# Designing a minibinder against sporulation protein YabP

The target is sporulation protein YabP from Eubacteriales.

Target sequence: MKNEEYRRMDLAPHNVILENREHLSVSGVSEVISFDENQVSLVTSMGILTVGGQQLHVEKLNLEVGEIAIAGQIEAMVYEEDQLRRRGFWSRLF

Starting binder sequence: DEKVKEFVELFKYLYENVKNKRAAKNILISELRYEGFDEEIAEEIRRELGEDYEEELREVIKELRQ

Backbone model:
């Protein structure tokens, strides 16, 4: 009988929990692309997530488990297509 | 004191794990602005970090003072 190999969570689930527009928890994060007090961009398993706001700061970050917690005034969250990583090649077509 | 140790752990973690070092620096600046910063705390951070991150810390403090 073959022993079933437990699958690692190599593709951590992507969840977003926003509380009171003041605390944002994001999972499935593999990279922090950019951060400042007004804008955060993250590579997630579901695409590039850009968060806009005011007075943003990091409450928790653990990229080994793929989690970030951000606090401040959350104003916007936008997903961008993964095509942005390839835009250097494609930018001449637009 | 414990706050300093936690910050130093975050400092090292970010520079080891965040590819965009400007993003890492901006996270640290934002944390220091939120938690508070003075010269005594800055010196404690420098001692805990040691020589491995001396230039990086200098850049963070320089921008924080702006």
């Amino acid at each position: 009988m073959k022993n079933e190999e437990y699958r690692r969570m190599d593709l951590a689930p992507h969840n977003v929990i926003l509380e009171n527009r003041e605390h944002l928890s994001v999972s499935g994060v593999s990279e922090v692309i950019s951060f400042d007090e007004n804008q955060v961009s993250l590579v997630t398993s579901m695409g590039i997530l850009t968060v806009g706001g005011q007075q943003l700061h990091v409450e928790k970050l653990n990229l080994e488990v793929g989690e970030i917690a951000i606090a401040g005034q959350i104003e916007a969250m936008v997903y961008e297509e993964d095509q942005l990583r390839r835009r250097g090649f494609w930018s001449r077509l637009f | 004191d414990e706050k300093v140790k936690e910050f130093v752990e975050l400092f090292k973690y970010l520079y080891e794990n965040v590819k965009n070092k400007r993003a890492a620096k901006n996270i640290l600046i934002s944390e220091l602005r939120y938690e508070g910063f003075d010269e005594e705390i800055a010196e404690e951070i420098r001692r805990e970090l040691g020589e491995d991150y001396e230039e990086e810390l200098r850049e963070v403090i320089k921008e924080l003072r702006q």

The structures and effects described here come from a computer model, so they are predictions that no experiment has verified.

## Trial 1: tyrosine 13 to phenylalanine and isoleucine 27 to valine

In our computational screen, replacing the binder's tyrosine 13 with phenylalanine and its isoleucine 27 with valine is predicted to weaken binding. The first replacement removes a hydroxyl from helix 1, and the second shortens a hydrophobic side chain in helix 2. Neither design settles into a reliable position on the target, so contacts cannot explain the difference. The starting design remains the reference, the best design so far, on which each trial builds.

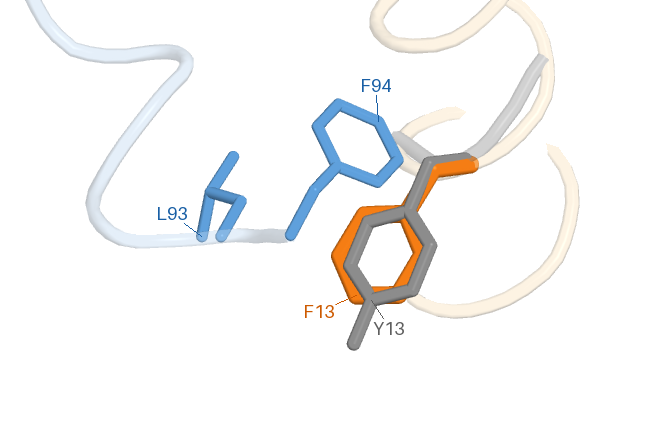
Tyrosine 13 to phenylalanine near target Leu93 and Phe94, with the old binder laid onto the new pose, the old side chain in gray, the new one in orange and target residues in blue. Each close-up shows one of several predicted models, with close polar atoms joined by dashes; only those that persist from model to model count as bonds in the text.

## Trial 2: glutamate 31 to asparagine

Think of glutamate 31 to asparagine as a large predicted upgrade to binding. The binder now takes up a well-defined position, with Asn31, in helix 2, hydrogen bonding to the backbone of Val58 in a target strand. Asparagine is shorter than glutamate and uncharged, and its amide can both donate and accept hydrogen bonds, which may suit it to lying against a strand's backbone. This design becomes the reference.

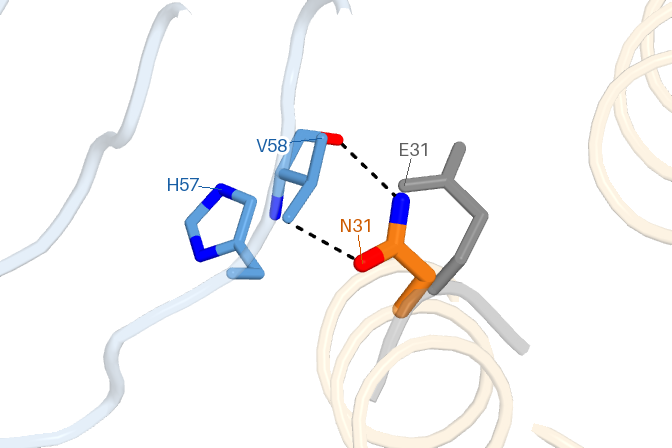
Glutamate 31 to asparagine, with target His57 and Val58.

## Trial 3: asparagine 26 to methionine and serine 30 to isoleucine

Together, asparagine 26 to methionine and serine 30 to isoleucine appear highly detrimental to predicted binding. In the reference's helix 2, Asn26 rests against target Phe35 and hydrogen bonds to its backbone, while Ser30 lies against target His57. With both replaced, the model can no longer place the binder with confidence. Larger hydrophobic side chains may crowd this face of the helix, though either replacement could be responsible. Neither is kept.

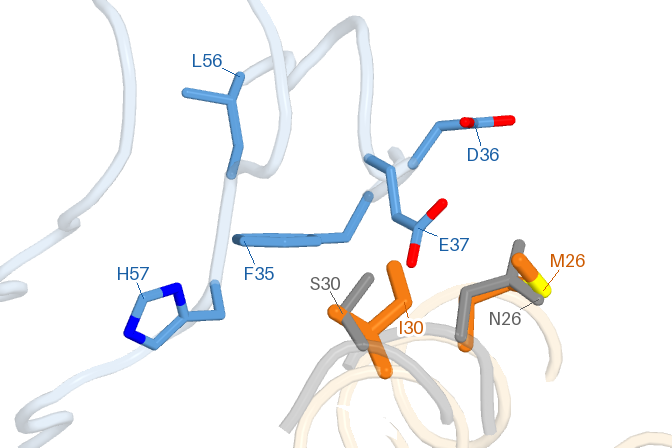
Serine 30 to isoleucine and asparagine 26 to methionine, with target Phe35, Asp36, Glu37, Leu56 and His57.

## Trial 4: leucine 14 to glutamine

With leucine 14 to glutamine, the predicted interface is likely much worse than the reference's. Both side chains only graze target Leu61 from helix 1, and binder Ser30 even gains a contact with target Phe35, so the contacts do not account for the drop. One possibility is that a polar amide is poorly suited to a spot beside a leucine. Leu14 stays.

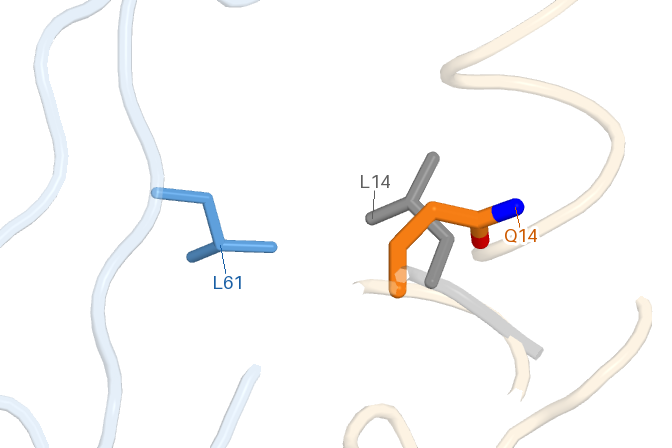
Leucine 14 to glutamine, with target Leu61.

## Trial 5: arginine 33 to tyrosine

The screen predicts that arginine 33 to tyrosine greatly weakens binding. Arg33 reaches from helix 2 to form a salt bridge with Glu37 in a target loop, whereas tyrosine finds no lasting partner. A new contact between binder Tyr13 and target Asn62 does not compensate. The likely lesson is that this acidic residue is better met by a long, positively charged side chain than by a neutral ring. Arg33 is retained.

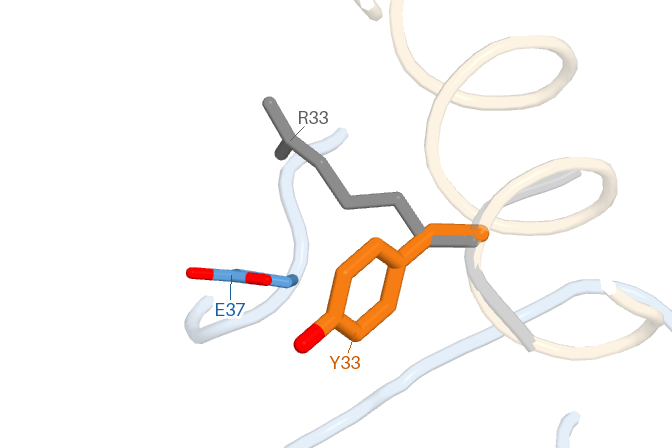
Arginine 33 to tyrosine, with target Glu37.

## Trial 6: lysine 19 to methionine

Think of lysine 19 to methionine as a downgrade to predicted binding. This binder loop position only brushes the target's Glu31, with either side chain. Methionine has a similar length but no charge, so the replacement may remove an electrostatic attraction that needs no close contact. The reference keeps Lys19.

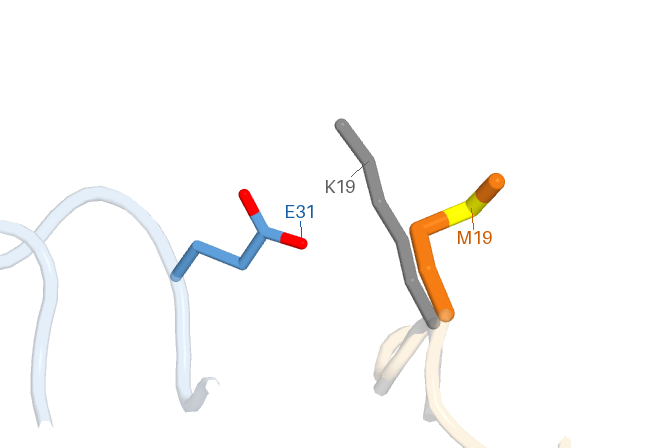
Lysine 19 to methionine, with target Glu31.

## Trial 7: leucine 14 to valine and asparagine 26 to glycine

Leucine 14 to valine combined with asparagine 26 to glycine appears beneficial to binding in the model. Val14 meets target Leu61 as lightly as leucine does. Gly26 gives up asparagine's hydrogen bond to the backbone of target Phe35 and keeps only a faint contact with that residue.

The gains come elsewhere on helix 2. Binder Ala23 now packs against target Val32, and binder Ser30 leaves target His57 to lie against Phe35 and hydrogen bond to the backbone of Glu37. Removing a side chain may let the helix settle more snugly, which would fit trial 3, but neither replacement is tested alone. Both enter the new reference.

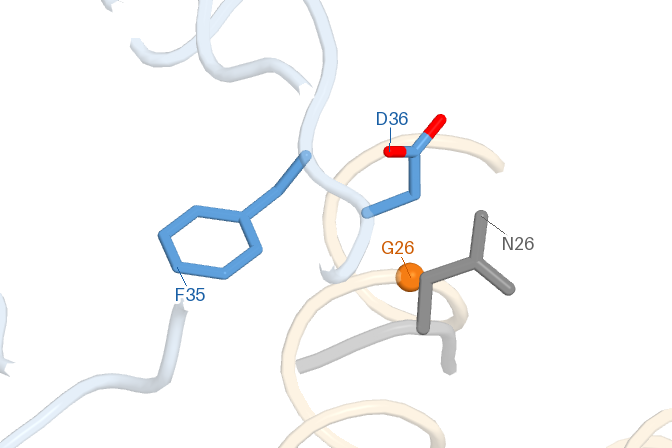
Asparagine 26 to glycine, with target Phe35 and Asp36.

## Trial 8: asparagine 31 to glutamate

For asparagine 31 to glutamate, which restores the starting residue, the modelled interface is likely worse than that of the reference. Asn31 packs against target His57 and Val58 and hydrogen bonds to the Val58 backbone. Glutamate loses that bond and hardly reaches either residue, although binder Leu10 gains packing against Val58. As in trial 2, a neutral amide seems to suit this site better than a carboxylate. Asn31 stays.

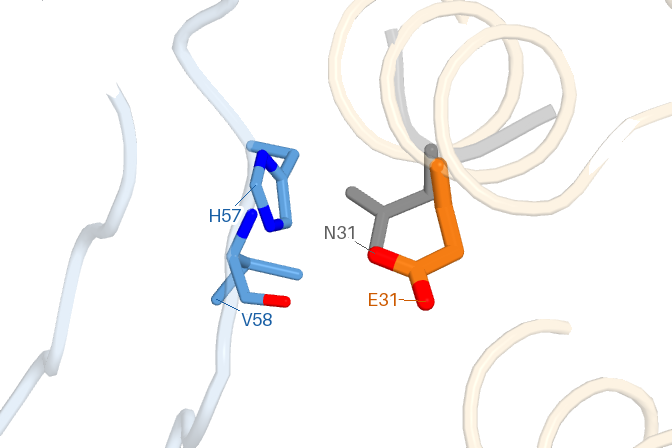
Asparagine 31 to glutamate, with target His57 and Val58.

## Trial 9: asparagine 31 to tyrosine

In the screen, asparagine 31 to tyrosine is predicted to leave binding about unchanged. The ring only skims target His57 and Val58, and the hydrogen bond to Val58 disappears, as does the one from binder Ser30 to the target's Glu37 backbone. Binder Leu10 gains packing against Val58, but it does so with glutamate too, so the contacts leave the tolerance of tyrosine unexplained. Evidently the Asn31 hydrogen bond is not always essential in the model. The reference is unchanged.

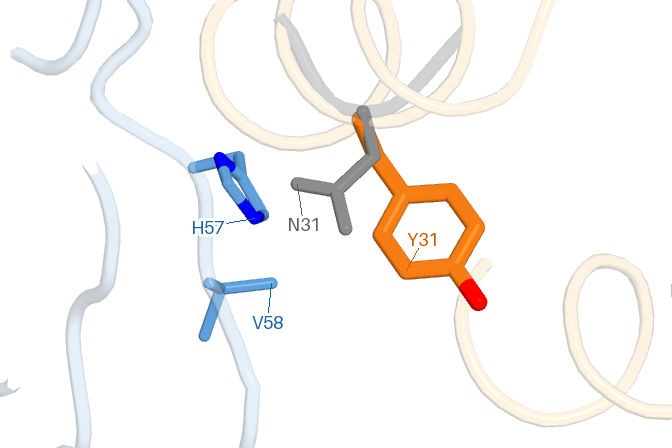
Asparagine 31 to tyrosine, with target His57 and Val58.

## Trial 10: leucine 10 to valine and valine 14 to methionine

Think of leucine 10 to valine with valine 14 to methionine as a major downgrade to expected binding. In helix 1, the shorter Val10 loses leucine's light touch on target Val58, while the longer Met14 now packs against target Leu61. An added contact therefore does not guarantee a better design. The pair might disturb how the binder's helices fit together, but the two effects cannot be separated, and neither replacement is carried forward.

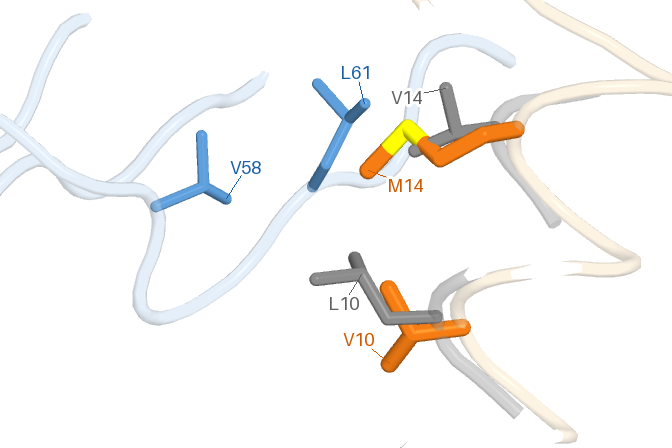
Valine 14 to methionine and leucine 10 to valine, with target Val58 and Leu61.

## Trial 11: isoleucine 27 to threonine

Isoleucine 27 to threonine appears detrimental to predicted binding. Both side chains pack against target Phe35 and Val58, but threonine is smaller and brings a hydroxyl into this hydrophobic patch, probably a poorer match. Binder Asn20 also loses its hydrogen bond to the backbone of target Ile33, hinting at a shift in the neighboring binder loop. The reference keeps Ile27.

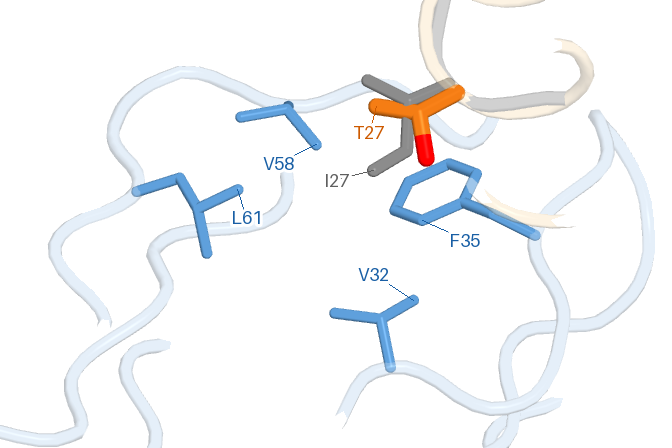
Isoleucine 27 to threonine, with target Val32, Phe35, Val58 and Leu61.

## Trial 12: isoleucine 27 to leucine

With isoleucine 27 to leucine, the computed interface is likely about equal to the reference's. Leucine has the same size and nonpolar character, and it preserves the packing against target Phe35 and Val58. Read alongside threonine, this suggests that hydrophobic bulk matters more here than where the side chain branches. With no clear gain, Ile27 remains.

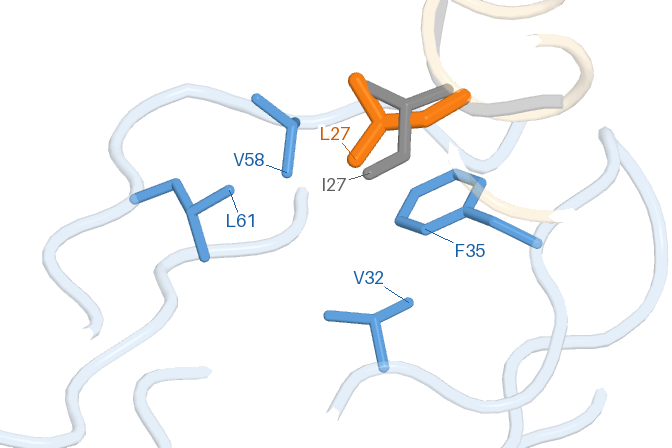
Isoleucine 27 to leucine, with target Val32, Phe35, Val58 and Leu61.

## Trial 13: aspartate 38 to serine

Our screen predicts that aspartate 38 to serine strengthens binding. Neither residue makes a persistent contact with the target from this binder loop, so direct contacts offer no explanation. Removing a negative charge could ease repulsion from acidic target residues such as Asp36 and Glu37, or serine could suit the loop's shape, but both ideas are conjecture. Ser38 becomes part of the reference.

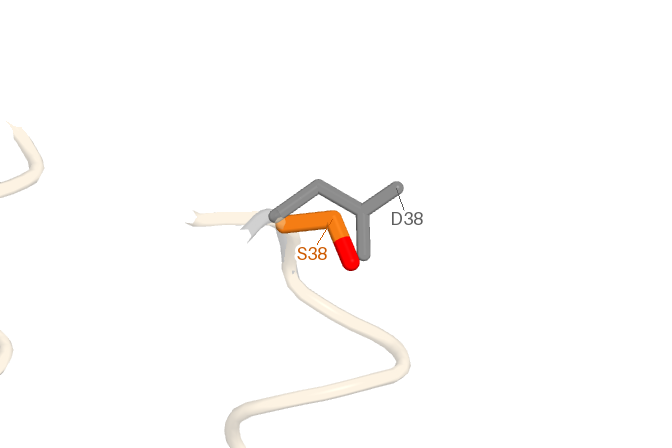
Aspartate 38 to serine, with no target residue close enough to be drawn.

## Trial 14: asparagine 31 to methionine

Think of asparagine 31 to methionine as a predicted downgrade to binding. Methionine still packs against target Val58, but it loses the contact with His57 and has no amide to bond to the Val58 backbone. Binder Ser30 also loses its hydrogen bond to target Glu37. Hydrophobic contact alone seems an incomplete substitute for asparagine's fit, and Asn31 is kept.

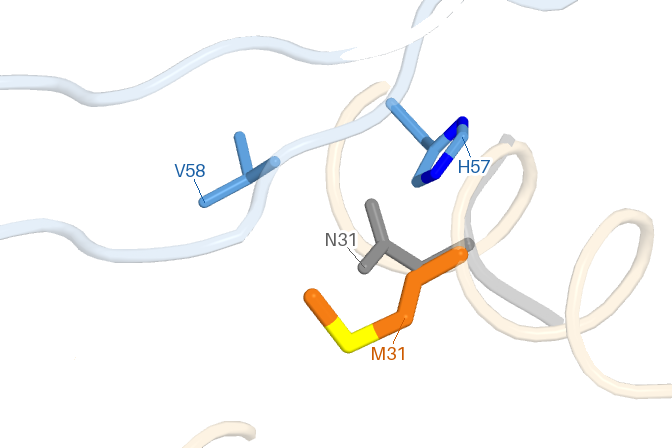
Asparagine 31 to methionine, with target His57 and Val58.

## Trial 15: asparagine 31 to tyrosine, with Ser38 present

Asparagine 31 to tyrosine, made now on the reference carrying Ser38, appears detrimental to modelled binding. The contacts change just as in trial 9: the hold on target His57 and Val58 loosens, the hydrogen bonds to the target's Val58 and Glu37 backbones vanish, and binder Leu10 packs against Val58. They cannot explain why the outcome differs, which may reflect the new background or variability in the prediction. Tyrosine is at best a match for asparagine, which stays.

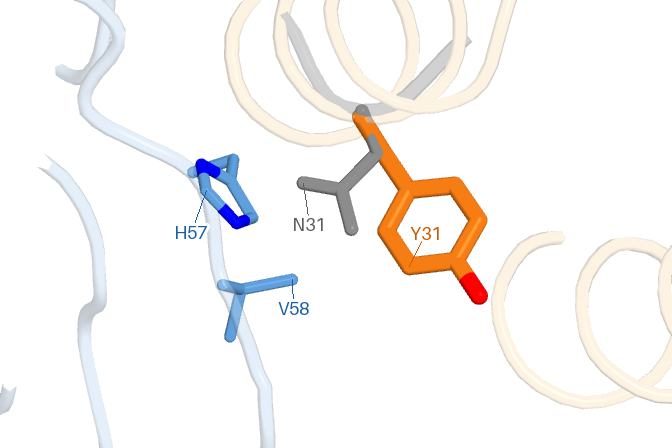
Asparagine 31 to tyrosine in the Ser38 design, with target His57 and Val58.

## Trial 16: serine 30 to alanine

For serine 30 to alanine, the predicted interface is likely on a par with that of the reference. Alanine cannot make serine's hydrogen bond to the backbone of target Glu37, but it packs against both Phe35 and Glu37. Small size may thus matter more here than the hydroxyl, consistent with the poor result for the pair containing isoleucine in trial 3. Ser30 is retained.

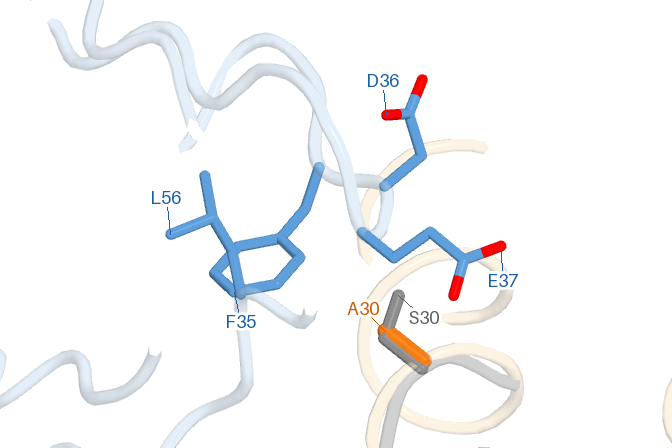
Serine 30 to alanine, with target Phe35, Asp36, Glu37 and Leu56.

## The final design

The best design overall is the one from trial 13. It carries leucine 14 to valine, asparagine 26 to glycine, glutamate 31 to asparagine and aspartate 38 to serine. It is predicted to bind far better than the starting design, with a confidently modelled interface.

Final binder sequence: DEKVKEFVELFKYVYENVKNKRAAKGILISNLRYEGFSEEIAEEIRRELGEDYEEELREVIKELRQ

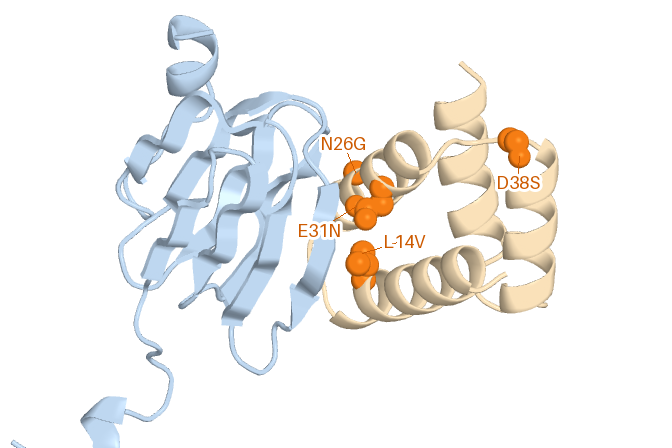
The whole final complex, with the target in pale blue, the binder in pale orange and the side chains that differ from the start as orange spheres.

## What this target wants from a binder

The predictions favor a helix laid across the target strands that carry Val32 to Phe35 and His57 to Val58. Three binder positions have the clearest support. Position 27 favors a sizeable hydrophobic residue, isoleucine or leucine, against target Phe35 and Val58. Position 31 favors asparagine, which packs against target His57 and Val58 and bonds to the Val58 backbone. Position 33 favors arginine, for its salt bridge with target Glu37.

Small side chains seem to suit the target's Phe35: serine or alanine at binder position 30, and glycine at 26, although glycine is tested only together with Val14. Away from the main contacts, the predictions prefer lysine to methionine at binder position 19, and serine to aspartate at 38.

Other contacts complete the modelled interface, though no trial isolates their value. Binder Tyr13 packs against target Leu61 and bonds to the Leu63 backbone, and binder Asn20 bonds to the target's Ile33 backbone. Binder Ala23 rests against target Val32 and Ser34, and binder Tyr34 against target His57.

The predictions argue against glutamine at binder position 14, threonine at 27, glutamate or methionine at 31, and tyrosine at 33. They also disfavor placing bulky residues at 26 and 30 together, or pairing Val10 with Met14.